# A nanobody against a Pedobacter Hpt domain

The starting design is a 122-residue nanobody set against the helices of an Hpt domain-containing protein from Pedobacter. Its framework, CDR1 and CDR2 cover one side of the site, and CDR3 reaches across the rest. No binding was measured: every structure and outcome here is a computed prediction.

Target sequence: MRNTFQFSYINLDYVEEVSNGDLAYEKDIIELFISIIPQNVSSLLKQFELGSYQNVKRILHHMQSSTGIMGLNDKLGKYMDAIVEEDLENKVVKKNMQEISEVCLNAVEEAKNYLHTLE

Starting binder sequence: QVQLVESGGGVVQAGGSLRLSCAASGSTSNIQLMAWYRQAPGNVRRLVAAINVVKGSINYEDSVRGRFTISRDNAENTVSLQMNSLKPEDTAIYYCNVFYISGRDNSLGASWGQGTQVTVSS

Backbone model:
């Protein structure tokens, strides 16, 4: 039975290009994403609560590599770029942080659900 | 970042052997996945063999299973591909790829080598 999983957040085009139909390698890449992103989100929110906005910008900048691998930049790019590139009001940063956190954690759950369909 | 340099390509007769090597340098302490790919003329790049550095698992494309062996040398951050019983259809540019976690940034990255040509004559 072919996998017909419907993605709401993730785009697997890059991962599928790299894995080229090797299911085990595809799963390995996705598992790395699942392990890293929750830690990044936790660190991001902690630094925001501490008022460490330079650290917030640094974490976001580095997260773009991970989110890009899983095709999340279509949904996240505007929120991340705005915080990294501009001096925004605190309430705008907070709103963007909430959007980033929601998208990232939903993507992690989506990735976990996808992996279960491959068992 | 991690930089990759492949070596060991060349011209060999069918039935022969070659050993490819890929040396990783830079921020290499947290490499997670290492792989060899190949791209034949007019075709897309295809996975040949991969090793999960953390789990120790190894995967091979069906057409090379039993003929090719991927191995890793931790001390030198080198992944190798021993290619035996080579066939003309193994002719391709072979690329090394790694996935790594940047220790400073805790971010997932990927790097590719420039490739090394393998030509198998009949």
């Amino acid at each position: 039975m072919r996998n017909t999983f419907q993605f709401s957040y993730i785009n697997l085009d890059y991962v599928e290009e790299v894995s080229n139909g090797d299911l085990a390698y595809e799963k390995d890449i996705i598992e790395l994403f699942i392990s890293i992103i929750p830690q990044n989100v936790s660190s991001l929110l902690k630094q925001f609560e501490l008022g460490s906005y330079q650290n917030v910008k640094r974490i976001l900048h580095h997260m773009q590599s991970s989110t890009g691998i899983m095709g999340l930049n279509d949904k996240l790019g505007k929120y991340m770029d705005a915080i990294v590139e501009e001096d925004l009001e605190n309430k705008v940063v907070k709103k963007n942080m909430q959007e980033i956190s929601e998208v990232c954690l939903n993507a992690v759950e989506e990735a976990k659900n996808y992996l279960h369909t491959l068992e | 970042q991690v930089q990759l340099v492949e070596s060991g390509g060349g011209v060999v007769q069918a039935g022969g052997s070659l050993r490819l090597s890929c040396a990783a340098s830079g921020s290499t302490s947290n490499i997670q996945l290492m792989a060899w790919y190949r791209q034949a003329p007019g075709n897309v790049r295809r996975l040949v063999a991969a090793i999960n550095v953390v789990k120790g698992s190894i995967n091979y494309e069906d057409s090379v299973r039993g003929r090719f062996t991927i191995s890793r040398d931790n001390a030198e951050n080198t992944v190798s591909l021993q290619m035996n019983s080579l066939k003309p259809e193994d002719t391709a540019i072979y690329y090394c790829n790694v996935f790594y976690i940047s220790g400073r940034d805790n971010s997932l990255g990927a790097s590719w080598g420039q490739g090394t040509q393998v030509t198998v004559s009949s």

Numbering runs sequentially along each chain, without an antibody scheme. The binder's Leu33, Phe99 and Leu108 lie on a hydrophobic patch that includes the target's Ile29, Leu32 and Ile69, while binder Lys55 pairs with target Asp28 and Glu31. All edits are to the binder, each made on the running best, initially this design.

## CDR3 and the surface around target His62

The first variant is p.Phe99Gly/p.Asp105Glu. In CDR3, Phe99 packs on target Val18, Ile29 and Ile69, and Asp105 hydrogen-bonds to target His62. Against the target, this variant is predicted to perform far worse than the running best. No reliable bound arrangement emerges. Losing the aromatic ring plausibly leaves a cavity, though the two edits are not separated.

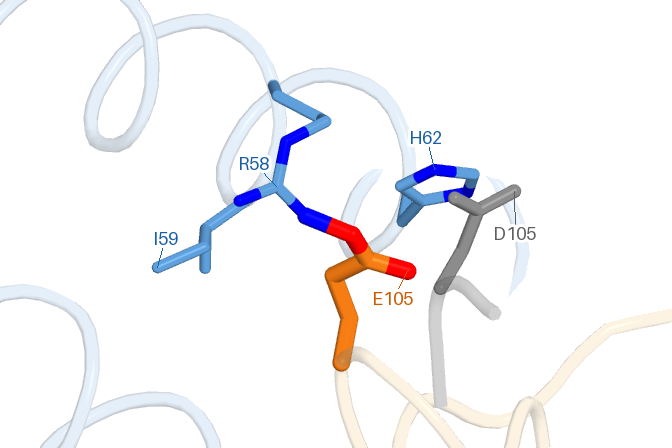
The p.Asp105Glu edit near target Arg58, Ile59 and His62, with the old side chain gray, the new one orange and target residues blue. The close-ups each come from a single predicted structure, whose polar contacts are dashed; the text follows the consensus of the predictions, so the two can differ.

In p.Asp105Tyr/p.Gly109Tyr, the same aspartate changes along with Gly109, which only grazes target Ser65 and Ile69. Once these edits are made, the binder is expected to grip more tightly, and it becomes the running best. Tyr105 rests on target Ser43 and Ile59, with a backbone hydrogen bond to Asn40. Tyr109 hydrogen-bonds to target His62 and packs on Ser65. The added coverage may outweigh a lost bond between binder Asn106 and target Gln39, but neither tyrosine can be credited alone.

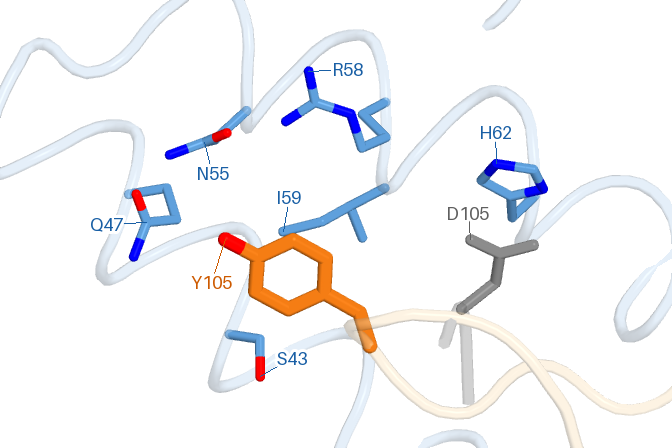
The p.Asp105Tyr edit among target Ser43, Arg58, Ile59 and His62.

Consider p.Ser107Gly, at a serine that lies against target His62 and hydrogen-bonds to its backbone. This edit tends to leave predicted binding alone and is not kept. Glycine scarcely reaches the target, and a backbone bond between binder Leu108 and target Ser66 disappears, so these contacts seem dispensable.

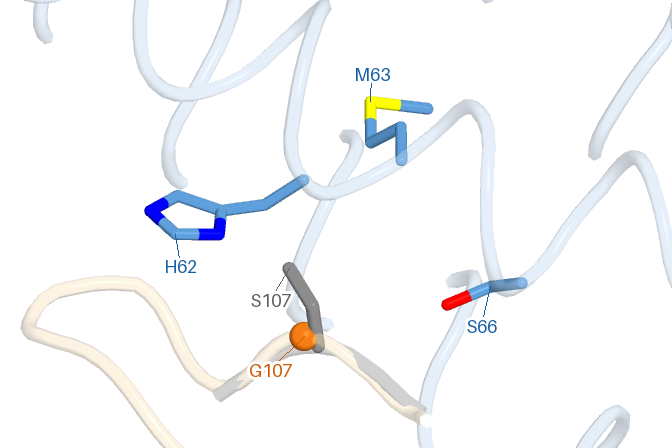
The p.Ser107Gly edit beside target His62, Met63 and Ser66.

The edit p.Tyr105Ile replaces the ring resting on target Ser43 and Ile59. The variant is modelled as on par with the running best, and tyrosine stays. Isoleucine keeps the contact with target Ile59 and the backbone bond to Asn40, suggesting that an aromatic ring is not essential here.

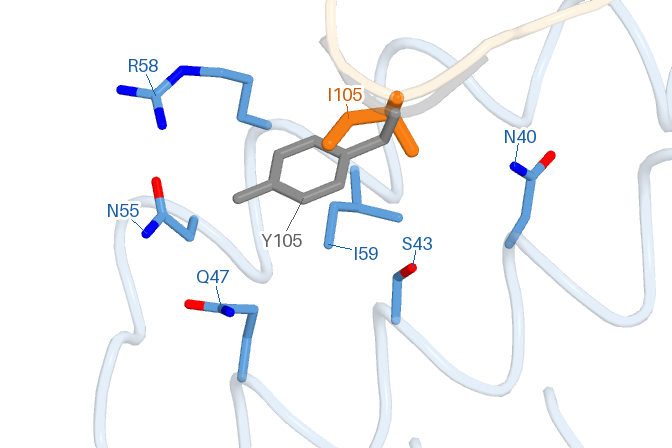
The p.Tyr105Ile edit near target Asn40, Ser43 and Ile59.

## The central patch and its CDR3 border

The variant p.Gln32Ile/p.Leu108His alters CDR1's Gln32, which touches target Leu32, and CDR3's Leu108, which packs on target Leu32, Ser66 and Ile69. With both edits, the binder is predicted to grip far more loosely. The model finds no dependable placement for it. A polar histidine may suit this greasy site poorly, but the CDR1 edit could also contribute.

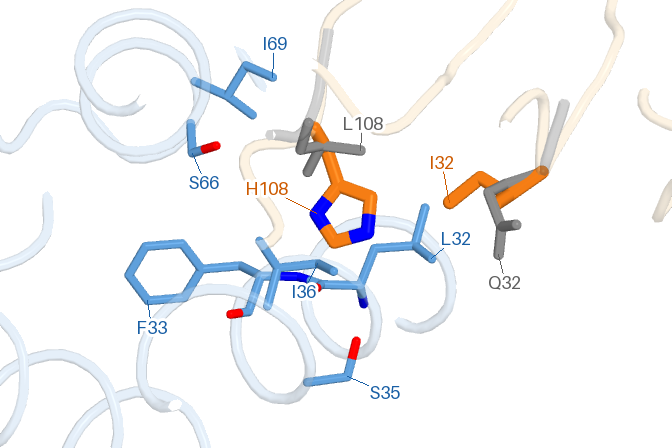
The p.Gln32Ile/p.Leu108His variant laid onto the earlier design's pose, near target Leu32, Ile36, Ser66 and Ile69.

Next consider p.Arg104Ser, at a CDR3 arginine whose positive charge sits close to target Arg58. Computed binding stays about the same, and the edit is set aside. Serine makes no lasting target contact. Any repulsion was probably mild, since exposed arginines can bend away into water.

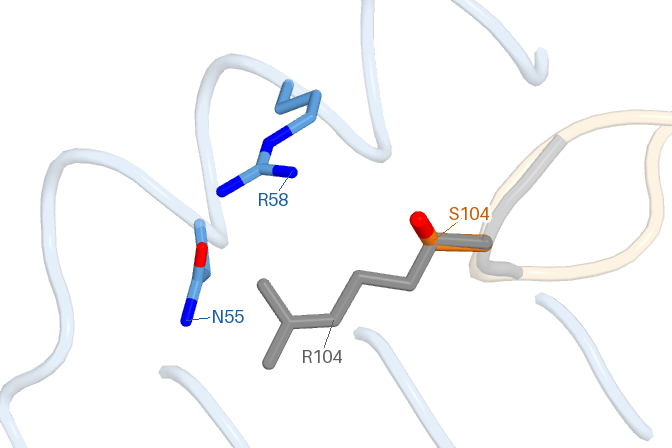
The p.Arg104Ser edit near target Asn55 and Arg58.

In p.Arg104Glu/p.Ser107Pro, that charge near target Arg58 is reversed, and the serine bonded to target His62 is replaced. The variant's predicted performance matches the running best, which stands. Glu104 finds no steady partner, while Pro107 packs on target His62 without the hydrogen bond. Both positions again appear tolerant.

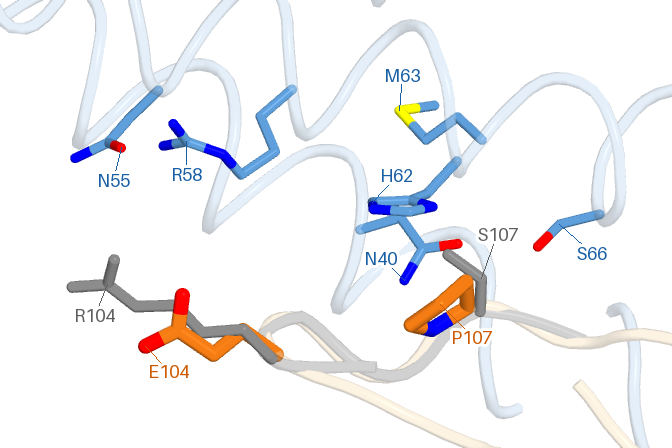
The p.Arg104Glu/p.Ser107Pro edits near target Arg58, His62 and Ser66.

The edit p.Phe99Gln changes only the ring lying on target Val18, Ile29 and Ile69. Once it is made, the modelled grip is far looser. Glutamine just brushes target Leu32, and neighboring contacts rearrange: binder Leu33 leaves target Ile29, and binder Tyr37 shifts its hydrogen bond from target Val18 to Tyr25. Together with the earlier glycine variant, this suggests the patch needs hydrophobic bulk at position 99.

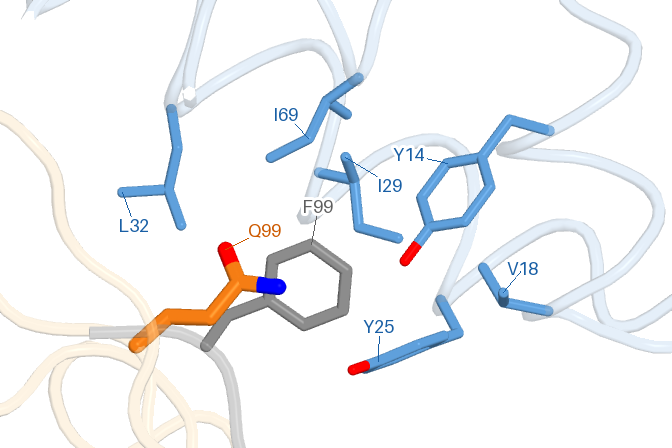
The p.Phe99Gln edit among target Val18, Ile29, Leu32 and Ile69.

## The acidic edge and the CDR3 flanks

Consider p.Lys55Arg/p.Tyr105Leu, where CDR2's Lys55 forms salt bridges with target Asp28 and Glu31, and Tyr105 packs on target Ser43 and Ile59. The pair tends to worsen predicted binding and is dropped. Arginine retains both salt bridges, and leucine makes the same contacts as the tolerated isoleucine. The contacts therefore do not explain the loss, and either edit could be responsible.

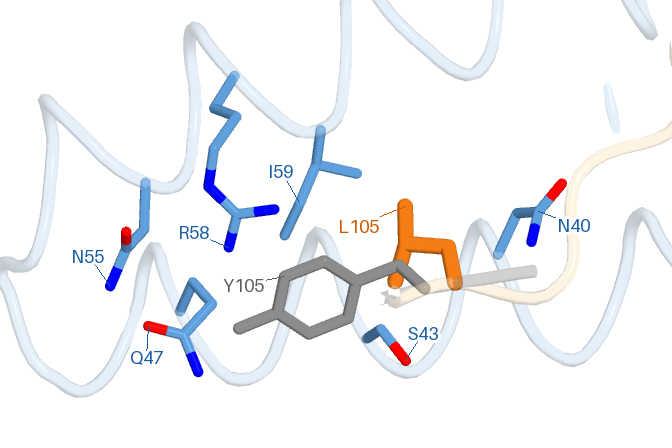
The p.Tyr105Leu edit near target Asn40, Ser43 and Ile59.

The edit p.Ala110Pro falls late in CDR3, where alanine only skims target Tyr14. This variant is computed to perform better and becomes the running best. Proline makes only glancing contact with target Tyr14, Ser65 and Ile69, while binder Phe99 loses target Val18 and binder Leu108 loses one backbone bond to target Ser66. Contacts hardly account for the gain; proline may instead stiffen the loop in a useful shape.

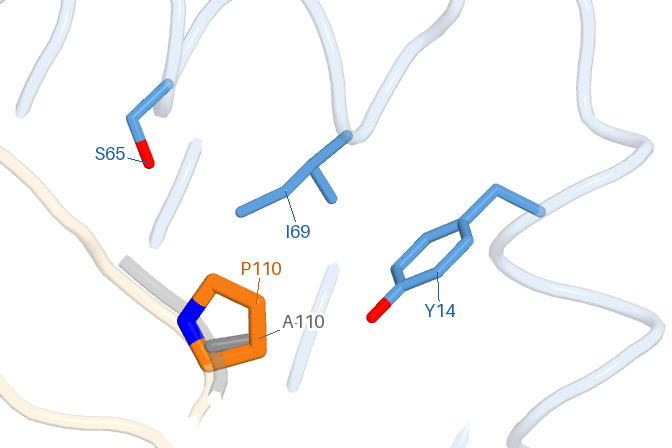
The p.Ala110Pro edit near target Tyr14, Ser65 and Ile69.

In p.Leu33Ile/p.Ser57Lys, CDR1's Leu33 starts against target Tyr25, Asp28, Ile29 and Leu32, while CDR2's Ser57 lies at the fringe of Asp28. After these edits, the binder is expected to hold more loosely, so neither is kept. Lys57 gains a salt bridge to target Asp28, but Ile33 reaches only target Tyr25 and Leu32, and binder Asn52 stops packing on Asp28. Poorer packing may outweigh the new charge pair, though neither edit is tested alone.

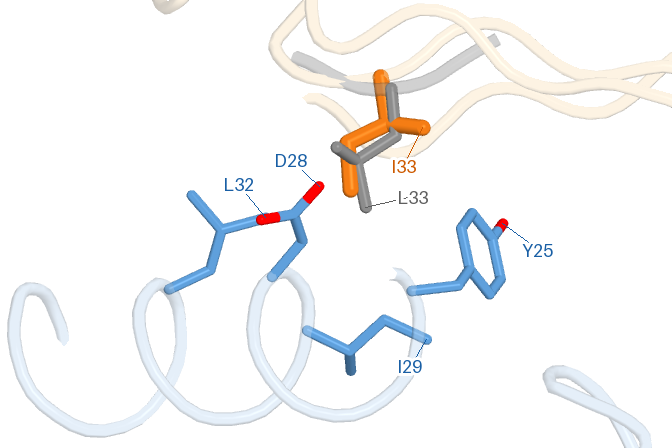
The p.Leu33Ile edit against target Tyr25, Asp28, Ile29 and Leu32.

Take p.Ser102Asp, at a CDR3 serine with no steady target contact. It improves predicted binding and is carried forward. Aspartate has no steady partner either, yet binder Phe99 regains target Val18, binder Tyr105 packs on target His62, and binder Asn106 recovers its hydrogen bond to target Gln39. The effect looks indirect, perhaps arising from how the loop settles.

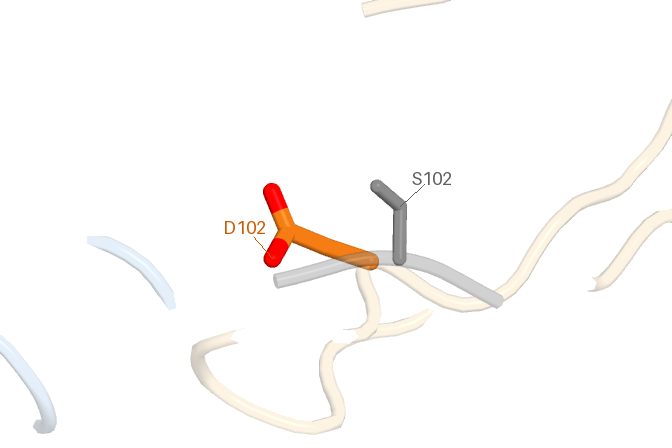
The p.Ser102Asp edit, with no target residue close enough to draw.

## Side chains facing the helices and the loops behind them

The edit p.Ala50Ile enlarges a CDR2 residue that packs on target Tyr25. Against the target, the variant is predicted to fare worse, and alanine stays. Isoleucine still touches that ring, which gains hydrogen bonds from binder Tyr37 and Asn97. The extra bonds do not explain a loss, but the branched side chain may crowd a space that suits a methyl group.

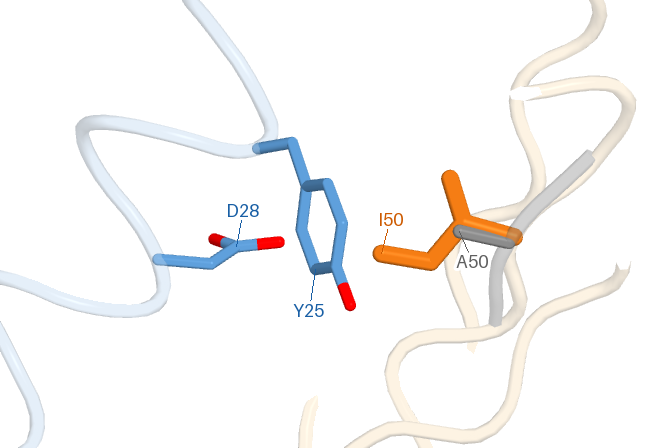
The p.Ala50Ile edit beside target Tyr25 and Asp28.

With p.Gly103Ser, a CDR3 residue that makes no persistent target contact gains a side chain. The binder is expected to grip about as tightly as the running best, which is retained. Serine also stays clear of the target, and binder Phe99 slips off target Val18 at no evident cost. The loop apparently does not need glycine's flexibility here.

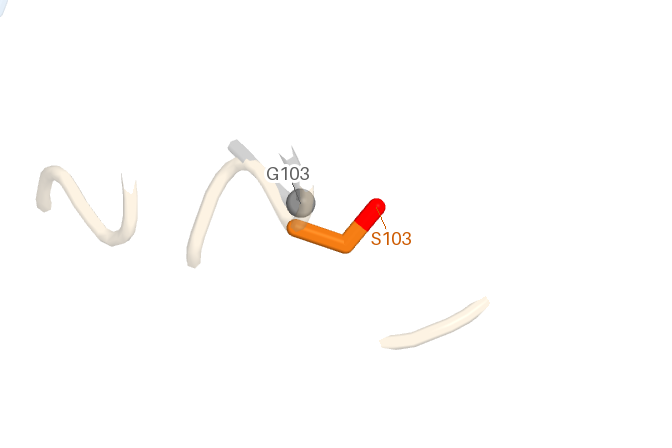
The p.Gly103Ser edit, with no target residue within drawing range.

Consider p.Leu108Tyr, where leucine packs on target Leu32 and Ile69 and its backbone hydrogen-bonds to Ser65 and Ser66. This edit makes computed binding far worse. Tyrosine keeps those contacts and adds packing on target Phe33, Ile36 and Ser66, so touching more is not the same as fitting well. As may be true of histidine, a rigid ring with a polar group probably suits this hydrophobic recess poorly.

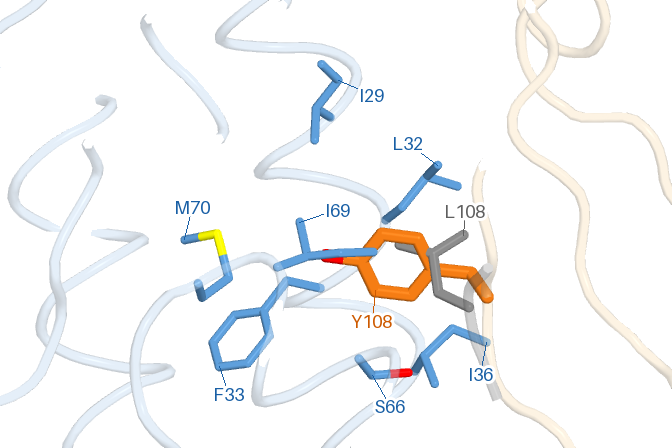
The p.Leu108Tyr edit among target Leu32, Phe33, Ile36, Ser66 and Ile69.

The edit p.Ser29Asp adds a charge in CDR1, where serine has no stable contact with the target. The variant is modelled as level with the running best and is not adopted. Aspartate likewise engages nothing, probably because it lies outside the interface.

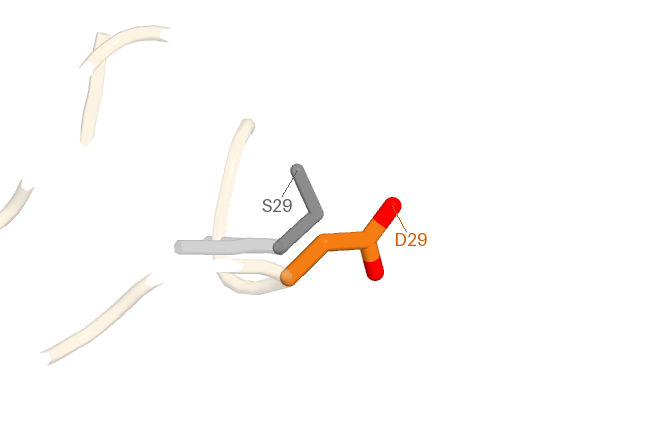
The p.Ser29Asp edit, with no target residue near enough to show.

In p.Met34Arg, another CDR1 residue without a steady target partner changes. The predicted grip is about as tight as before, and methionine stays. Arginine makes no lasting contact, and binder Phe99 loses target Val18. This position usually points into a nanobody's core, so a charge could harm folding even where modelled binding is unaffected.

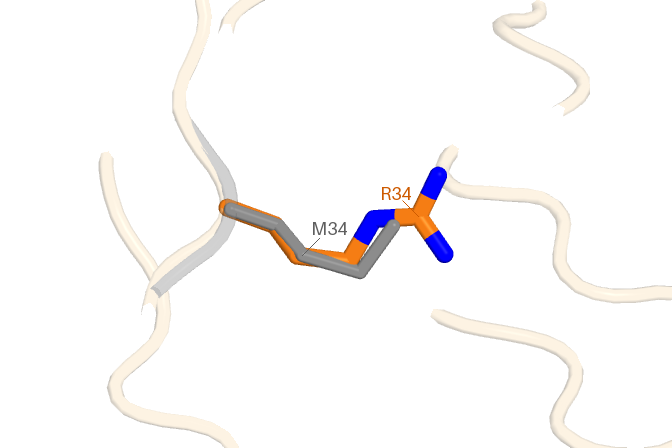
The p.Met34Arg edit, with no target residue close enough to appear.

Consider p.Ser57Thr/p.Gly103Ser, combining the CDR2 serine that grazes target Asp28 with the CDR3 glycine that has no steady partner. The pair tends to leave predicted binding alone and is not kept. Neither new residue holds a target contact, and binder Phe99 again loses target Val18. Both positions seem peripheral enough to accept small polar side chains.

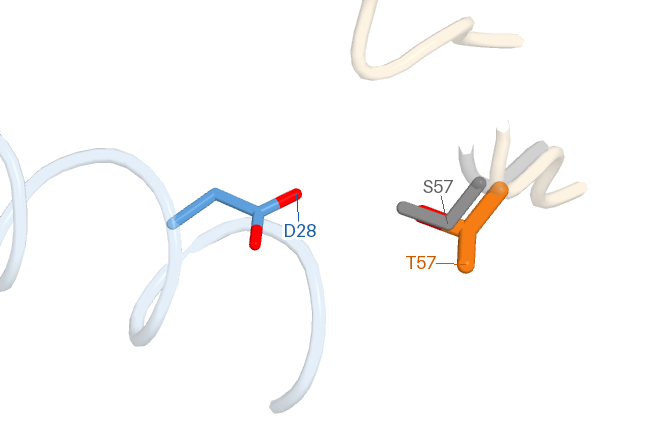
The p.Ser57Thr edit near target Asp28.

## The whole interface

The best design overall is p.Ser102Asp/p.Asp105Tyr/p.Gly109Tyr/p.Ala110Pro, with every retained edit in CDR3. It is predicted to bind far better than the start, through a confidently modelled interface.

Final binder sequence: QVQLVESGGGVVQAGGSLRLSCAASGSTSNIQLMAWYRQAPGNVRRLVAAINVVKGSINYEDSVRGRFTISRDNAENTVSLQMNSLKPEDTAIYYCNVFYIDGRYNSLYPSWGQGTQVTVSS

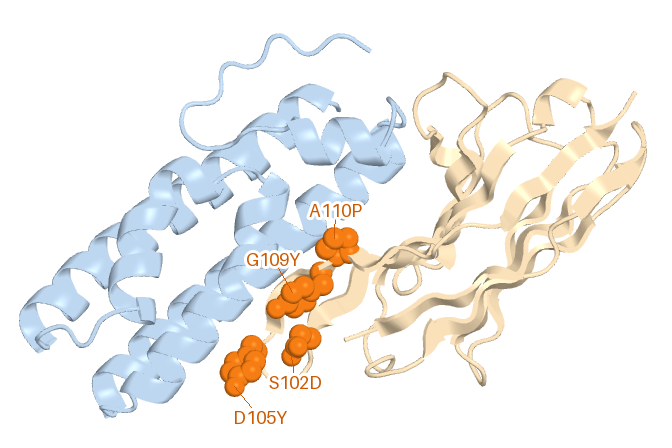
The whole final complex, with the target pale blue, the binder pale orange and the side chains that differ from the start as orange spheres.

The predictions favor a closely fitted hydrophobic center: binder Phe99 on target Val18, Ile29 and Ile69, and binder Leu108 on target Leu32 and Ile69. Every variant that alters either is predicted to bind far worse. Alongside them, the models favor small Ala50 against target Tyr25 and, less certainly, Leu33 across the patch. Binder Asn52 and Lys55 supply a hydrogen bond and a positive charge for the target's acidic edge at Asp28 and Glu31.

Around target Ile59, His62 and Ser65, the predictions favor binder Tyr105 and Tyr109 as a pair, though isoleucine also serves at 105. Binder Asp102 and Pro110 seem to help by shaping CDR3, while positions 29, 103, 104 and 107 accept the substitutions tried. The predictions argue against a small or polar residue at binder position 99, a polar ring at 108 and added bulk at 50, even when such edits bring new contacts.